The starting design was a helical minibinder of 94 residues, modelled with its first two helices lying against an ADF-H domain-containing protein from vascular plants (Tracheophyta). Every structure and every effect on binding described here was predicted by computer, not measured.

Target sequence: MSNSASGMAVCDECKHKFQDLKAKRSFRFIVFKINEKVQQVVVDKVGQPGESYDDFTACLPADECRYAVFDFDFVTDENCQKSKIFFISWAPDTSRVRSKMLYASSKDRFKRELEGIQVELQATDPSEMSMDIVKARAL

Starting binder: QRYSSRFRSQFFAILAQLPLSDEQPEKLASAFEKLLQVAASGGGSAERKIERFFETAEREQERRGDSSDAQFERLLRLIESLERELEREREASQ

Predicted structure:
């Protein structure tokens, strides 16, 4: 018998917003959170296409966990325009340990609902998801 | 250093699968952070040894049915043993 990770269920809005981000590029980013009262991952915030990476990082609470996706546009060393969809697991050091446990154990199930993630980052503070790190992971 | 975020995520996923009570998760998290601090000052073998720690810790999870305290003590002892091993290696190296 397989012991697949069992995590929080995923609210349909999460999947719909991600589809819009992926297929229509309707959002620059989506921030998700676990709503423990309903035992689901839900949408917390969305970022419009004109918002910056700094606008995105400003949406991450200093002391609470989140998941997020960010549609990252960049230019390669060969001068090619590319984009990649990043999945960010935000687990700041000041967040509660049981919250970190909950997000860590729910991550694989949630990622499975978001087909098309190309890069994954785990971050505990903004320095672990700086633009230099993001670009290095994209190339 | 870059591996620390990966190891933290893996560690919390392990904790989530154990029947821990009271402040046991916080104590284990604190112990693991001390282990990572020692590992960061060590050489390249630290990463391999932490990977083996996870293999052992995941194997120990298969003994579910033990009390919360027993599972806590085993994992804590595993963390502390590796921390001491890494510290001895750091002190022995120049």
């Amino acid at each position: 018998m397989s012991n697949s990770a069992s995590g929080m269920a995923v609210c349909d809005e999460c999947k719909h917003k991600f589809q819009d981000l992926k297929a229509k590029r309707s959002f620059r980013f989506i921030v998700f959170k676990i709503n423990e009262k309903v035992q689901q991952v839900v949408v917390d915030k969305v970022g419009q296409p004109g918002e910056s990476y700094d606008d995105f990082t400003a949406c991450l609470p200093a002391d609470e966990c989140r998941y997020a996706v960010f549609d990252f546009d960049f230019v390669t060393d060969e001068n090619c325009q590319k984009s990649k969809i990043f999945f960010i697991s935000w687990a700041p050091d000041t967040s509660r340990v049981r919250s970190k446990m909950l997000y860590a154990s729910s991550k694989d199930r949630f990622k499975r609902e978001l087909e098309g993630i190309q890069v994954e980052l785990q971050a505990t503070d903004p320095s672990e998801m700086s633009m230099d790190i993001v670009k290095a992971r994209a190339l | 250093q870059r591996y620390s975020s990966r190891f933290r995520s893996q560690f919390f996923a392990i904790l989530a699968q154990l029947p821990l009570s009271d402040e046991q998760p916080e104590k284990l998290a604190s112990a693991f952070e001390k282990l990572l601090q020692v590992a960061a000052s060590g050489g390249g073998s630290a990463e391999r040894k932490i990977e083996r720690f996870f293999e052992t810790a995941e194997r120990e999870q298969e003994r579910r049915g033990d009390s919360s305290d027993a599972q806590f003590e085993r994992l804590l002892r595993l963390i502390e043993s590796l921390e001491r091993e890494l510290e001895r290696e750091r002190e022995a190296s120049q």

On the binder's first helix, Phe12 rested against the target's Val97, Lys100 and Met101. Leu15 and Ala16 also met Met101, and Ala13 met Ala104. Ser5 and Ser9 both touched the target's strand residue Gln122, with Ser5 hydrogen bonding to Glu128 and Ser9 to Lys107 and Gln122. From the second helix, Pro25 lay against Arg98 and Met101, and Glu26 and Ala29 against Val97. Mutations were all in the binder, and each variant was built on and compared with the incumbent, the best design so far.

The first variant changed phenylalanine 12 to tyrosine, proline 25 to asparagine and alanine 29 to glycine, and computed binding went down. Tyr12 kept the old ring's partners, but Asn25 lost the target's Arg98 and Gly29 lost Val97. Thinner packing or the added hydroxyl could have been responsible.

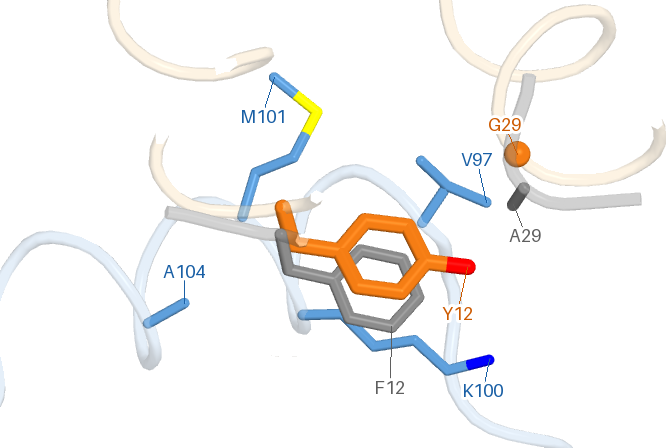
Phenylalanine 12 to tyrosine and alanine 29 to glycine by the target's Val97, Lys100 and Met101, with old side chains gray, new ones orange and target residues blue. These views use one predicted model apiece and draw its polar contacts as dashes; the text goes by what most predictions agree on, which may be fewer bonds.

Serine 5 to alanine left computed binding about level. Ala5 still touched the target's Gln122 but had no hydroxyl to offer Glu128, so that hydrogen bond appeared to be worth little.

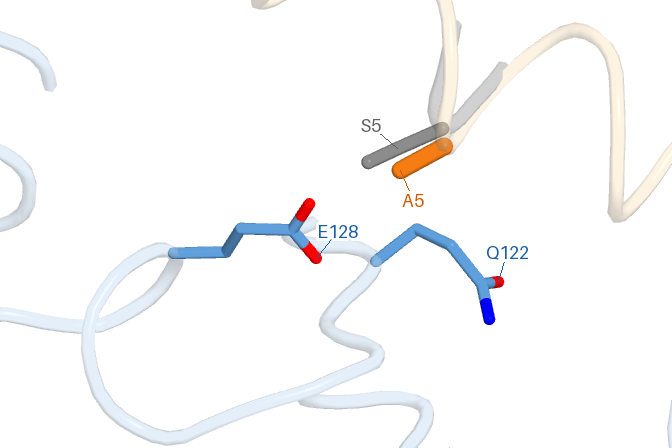
Serine 5 to alanine beside the target's Gln122 and Glu128.

With serine 5 to threonine, alanine 16 to arginine and leucine 20 to arginine, the binder was predicted to bind far worse. It could no longer be placed reliably on the target. Ala16 had sat against Met101, and Leu20, in a loop, had grazed Arg98. Crowding at the former or charge repulsion at the latter was plausible, though neither was tested alone.

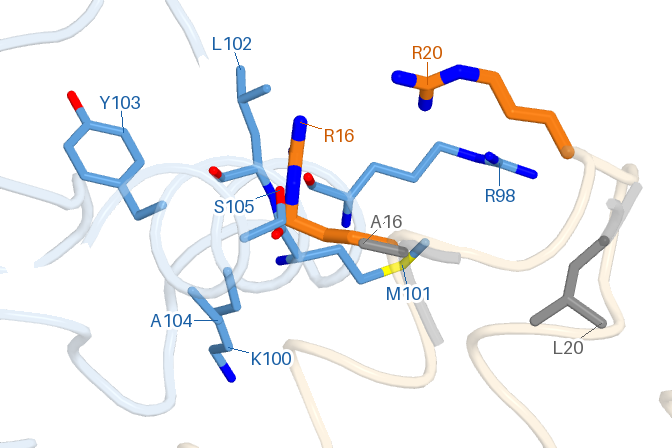
Alanine 16 to arginine and leucine 20 to arginine, overlaid on the earlier pose near the target's Arg98, Met101 and Ser105.

Arginine 77 to alanine scored about the same as the incumbent. This position on the fourth helix had no lasting contact with the target in either form.

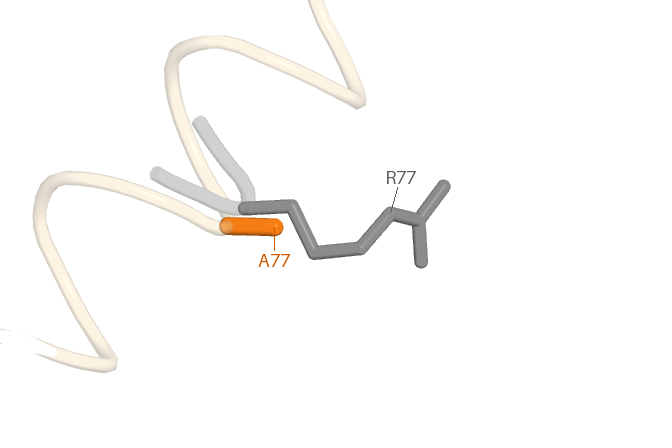
Arginine 77 to alanine, with no target residue near enough to show.

Lysine 27 to arginine, glutamine 37 to arginine and glycine 44 to alanine together made no real difference to computed binding. Old and new residues alike, on the second and third helices, stayed off the interface.

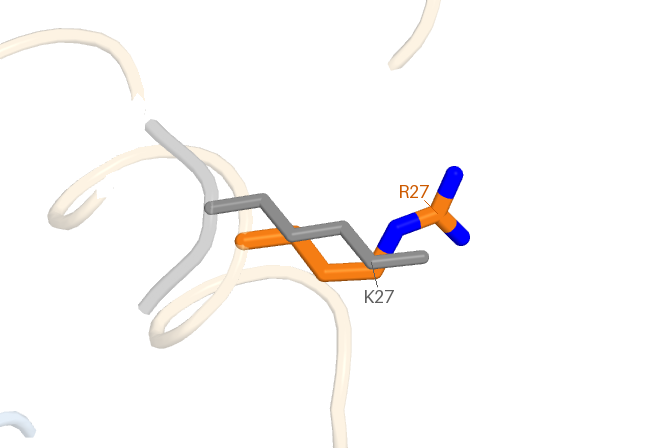
Lysine 27 to arginine, with no target residue in range.

Serine 9 to phenylalanine raised computed binding, and this variant became the incumbent. The serine's hydrogen bonds to the target's Lys107 and Gln122 gave way to a ring packed against Ser89, Ala91 and Gln122. Covering this strand surface with a large nonpolar group was probably worth more than small polar contacts, for which water competes.

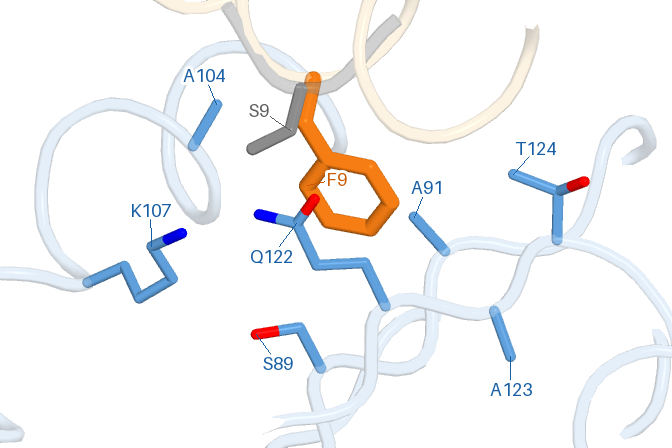
Serine 9 to phenylalanine among the target's Ser89, Ala91, Lys107 and Gln122.

A variant combining arginine 2 to asparagine, serine 5 to alanine and arginine 8 to lysine was predicted to bind better, and all three mutations were carried forward. Arg8 had only brushed the target's Asp93 and Thr124, whereas Lys8 formed a salt bridge with Asp93 and both packed against and hydrogen bonded to Thr124. Ala5 traded the Glu128 hydrogen bond for contact with Gln122, and Asn2 lightly touched Glu128, where Arg2 had held no contact. The shorter lysine may have placed its charge better, but its share of the gain was not isolated.

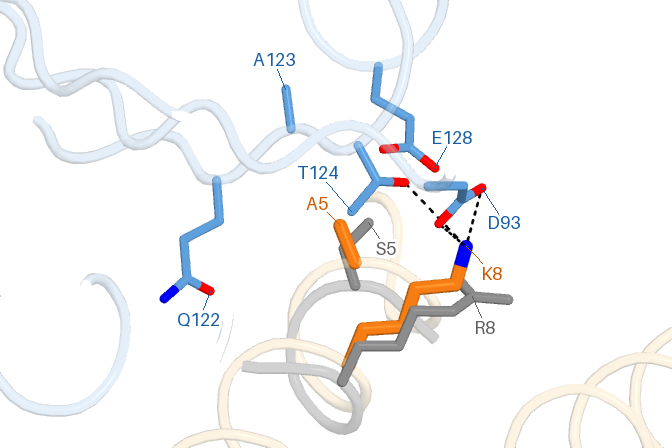
Serine 5 to alanine and arginine 8 to lysine near the target's Asp93, Gln122, Thr124 and Glu128.

Proline 25 to asparagine, alanine 29 to glycine and glutamate 33 to histidine scored level with the incumbent. The target's Arg98 lost both its packing with position 25 and a hydrogen bond from the backbone of binder Asp22, and Gly29 again left Val97. His33 removed a negative charge near the target's Asp93. Either these effects offset one another or each was small. The latter would cast suspicion on Tyr12 in the first variant, although the incumbent had since changed.

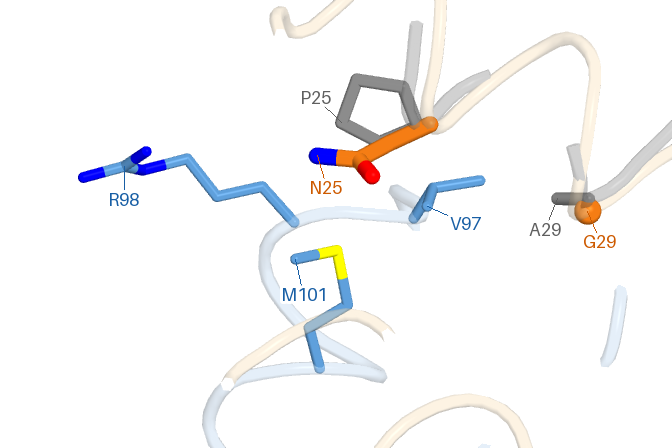
Proline 25 to asparagine and alanine 29 to glycine opposite the target's Val97, Arg98 and Met101.

When lysine 8 was changed to asparagine, computed binding fell. The short, neutral side chain lost the salt bridge to the target's Asp93 and kept only a glancing contact with Thr124. This supported the idea that the lysine's reach and charge mattered.

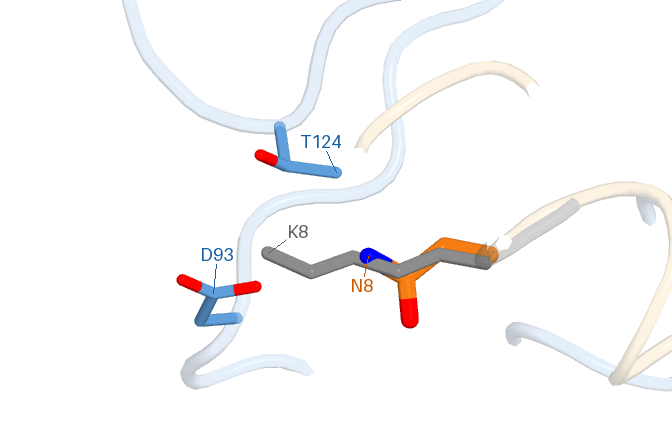
Lysine 8 to asparagine next to the target's Asp93 and Thr124.

Glutamine 17 to lysine had no clear effect on predicted binding. Although it lay on the first helix, neither side chain engaged the target consistently.

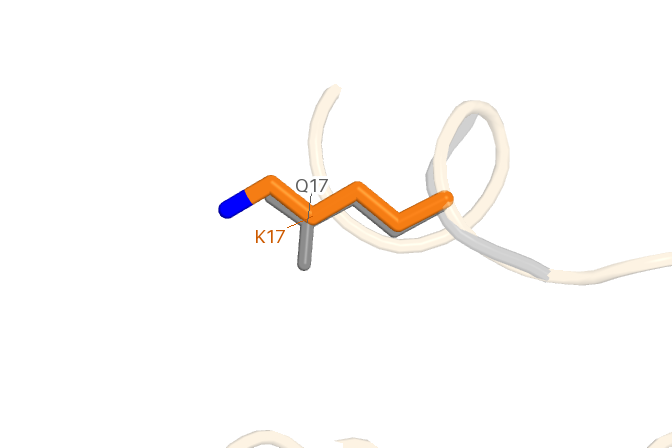
Glutamine 17 to lysine, with no target residue close enough to draw.

Phenylalanine 12 to histidine scored on a par with the incumbent. The smaller ring kept the target's Lys100 and Met101 but lost Val97, and binder Lys8 lost its hydrogen bond to Thr124. A flat ring, even a polar one, seemed able to cover enough of this patch.

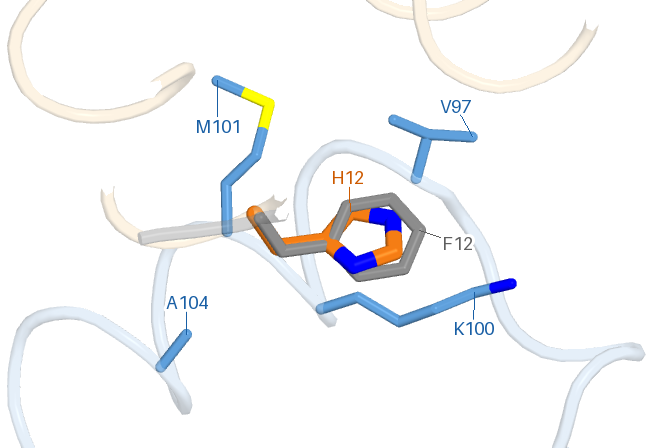
Phenylalanine 12 to histidine against the target's Val97, Lys100 and Met101.

Alanine 16 to threonine was predicted to bind worse. Thr16 kept the target's Met101 and added Ser105, so the contacts did not explain the drop. Threonine branches at its beta carbon, which suits helices poorly and may have been awkward here.

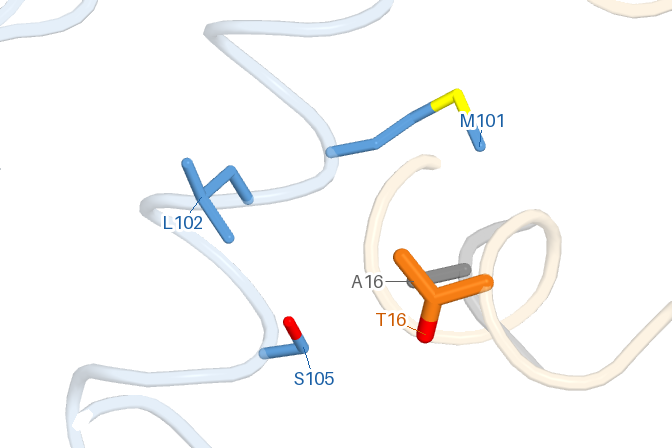
Alanine 16 to threonine by the target's Met101 and Ser105.

Phenylalanine 12 to valine, glutamate 26 to proline and alanine 29 to valine sent computed binding sharply down. Val12 lost the target's Val97, while Pro26 and Val29 still touched it. Also gone were the hydrogen bonds from binder Lys8 to Thr124 and from Asp22 to Arg98, and Ala13's packing on Ala104. Removing the ring while adding proline and valines to helices may have shifted the whole binding face, but no single mutation could be blamed.

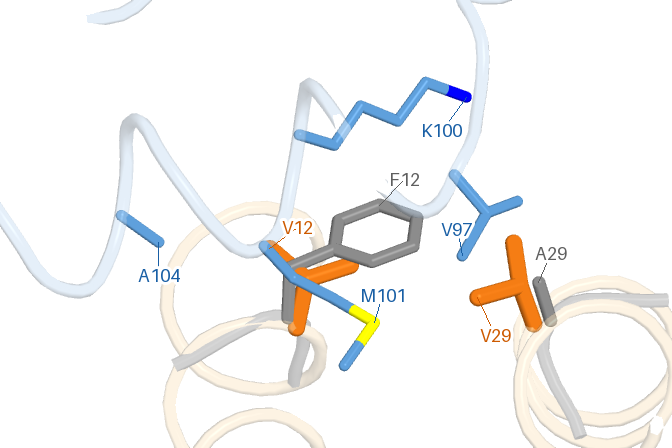
Phenylalanine 12 to valine and alanine 29 to valine around the target's Val97, Lys100 and Met101.

Computed binding held steady with glutamine 10 to arginine. Despite being next to Phe9, this position made no stable target contact before or after.

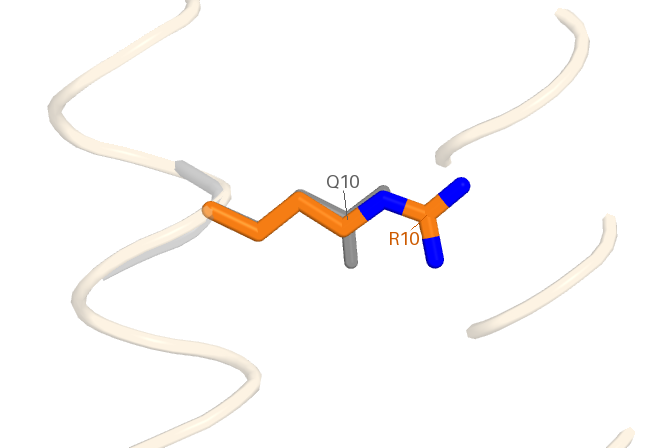
Glutamine 10 to arginine, with no target residue nearby to show.

Glutamate 33 to histidine, on its own, scored much like the incumbent. Glu33 had been close to the target's similarly charged Asp93, and His33 made no firm contact. Any repulsion was apparently too weak to matter.

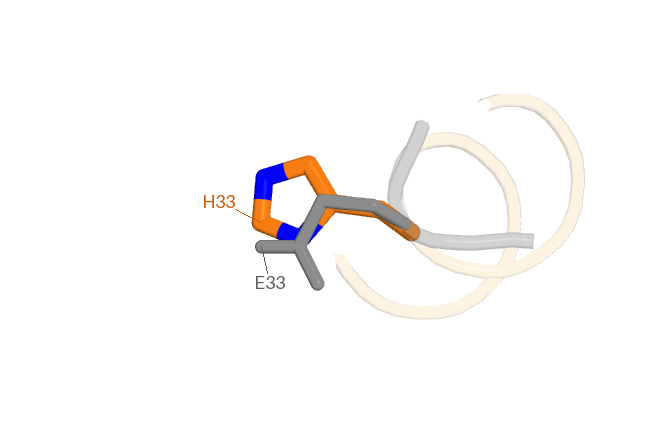
Glutamate 33 to histidine, with no target residue within drawing distance.

The variant with phenylalanine 9 to isoleucine, leucine 15 to lysine and serine 21 to lysine scored far below the incumbent. No dependable binding pose emerged. It removed the ring from the target's strand surface, replaced a nonpolar partner of Met101 with a charged one, and put a positive charge where Ser21 had skimmed Arg98. Any of these could have contributed.

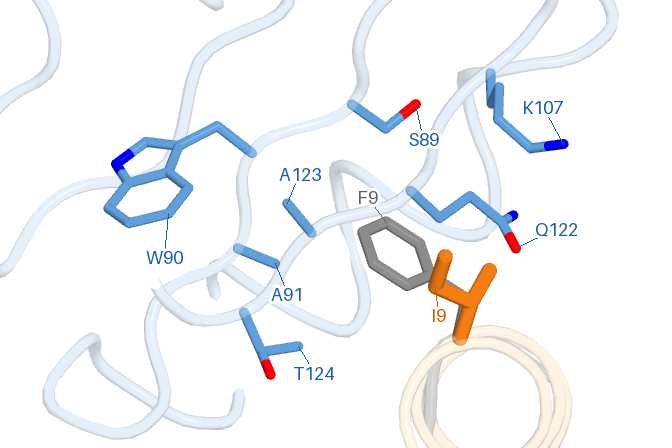
Phenylalanine 9 to isoleucine, overlaid on the earlier pose by the target's Ser89, Ala91 and Gln122.

Glutamine 1 to methionine, phenylalanine 9 to glycine and phenylalanine 12 to methionine lowered computed binding. Met12 kept the ring's partners, and Met1 lost only a faint contact with the target's Arg137. Gly9 gave up Ser89 and Ala91 and merely grazed Ala104 and Gln122, while binder Lys8 came away from Thr124 and Ala13 from Ala104. Emptying position 9 was the likeliest cause, though it was not isolated.

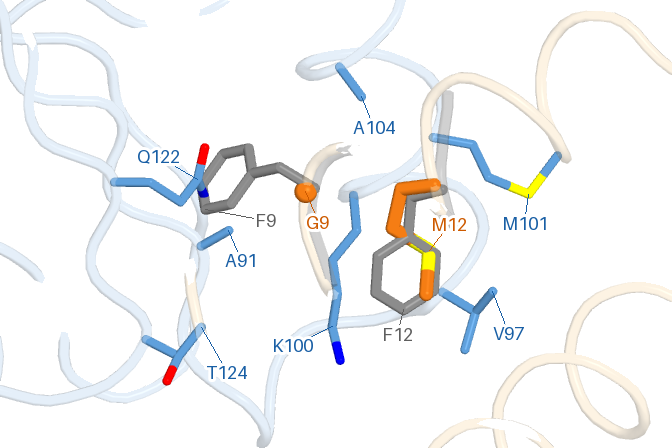
Phenylalanine 9 to glycine and phenylalanine 12 to methionine facing the target's Ala91, Val97, Met101 and Gln122.

Alanine 16 to aspartate left predicted binding essentially unchanged. Asp16 packed against the target's Met101 and Ser105 and hydrogen bonded to Ser105, while binder Asp22 lost its backbone bond to Arg98. The new bond may have offset the costs, and its tolerance suggested that size or polarity alone did not explain the threonine result.

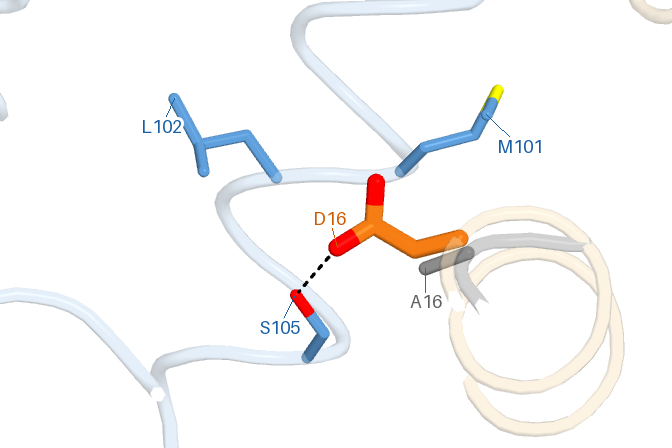
Alanine 16 to aspartate beside the target's Met101 and Ser105.

The best design overall carried arginine 2 to asparagine, serine 5 to alanine, arginine 8 to lysine and serine 9 to phenylalanine. It was predicted to bind far better than the start, with a confidently modelled interface.

Final binder: QNYSARFKFQFFAILAQLPLSDEQPEKLASAFEKLLQVAASGGGSAERKIERFFETAEREQERRGDSSDAQFERLLRLIESLERELEREREASQ

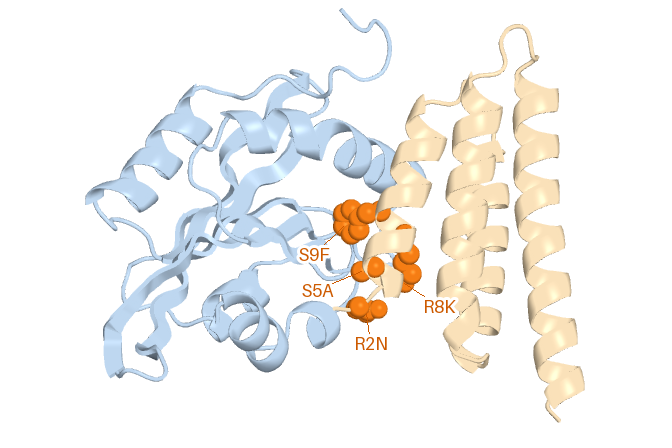
The final complex, with the target pale blue, the binder pale orange and side chains that differ from the start as orange spheres.

For this target, the predictions favored an interface carried mainly by the binder's first helix. They favored phenylalanine at position 9, over the target's Ser89, Ala91 and Gln122, and lysine at 8, reaching Asp93 and Thr124. Position 12 did best with phenylalanine or histidine against Lys100 and Met101. Leu15 stayed as a nonpolar partner for Met101 and Ala13 for Ala104, while position 16 accepted alanine or aspartate. Position 5 needed no hydroxyl, the second helix tolerated some lost packing, and mutations away from the interface gained nothing.

The predictions argued against asparagine at 8 and threonine at 16. Less certainly, because the mutations came in groups, they also disfavored losing the ring at 9, tyrosine or valine at 12, proline at 26 with valine at 29, and new positive charges facing the target's Arg98 and Met101.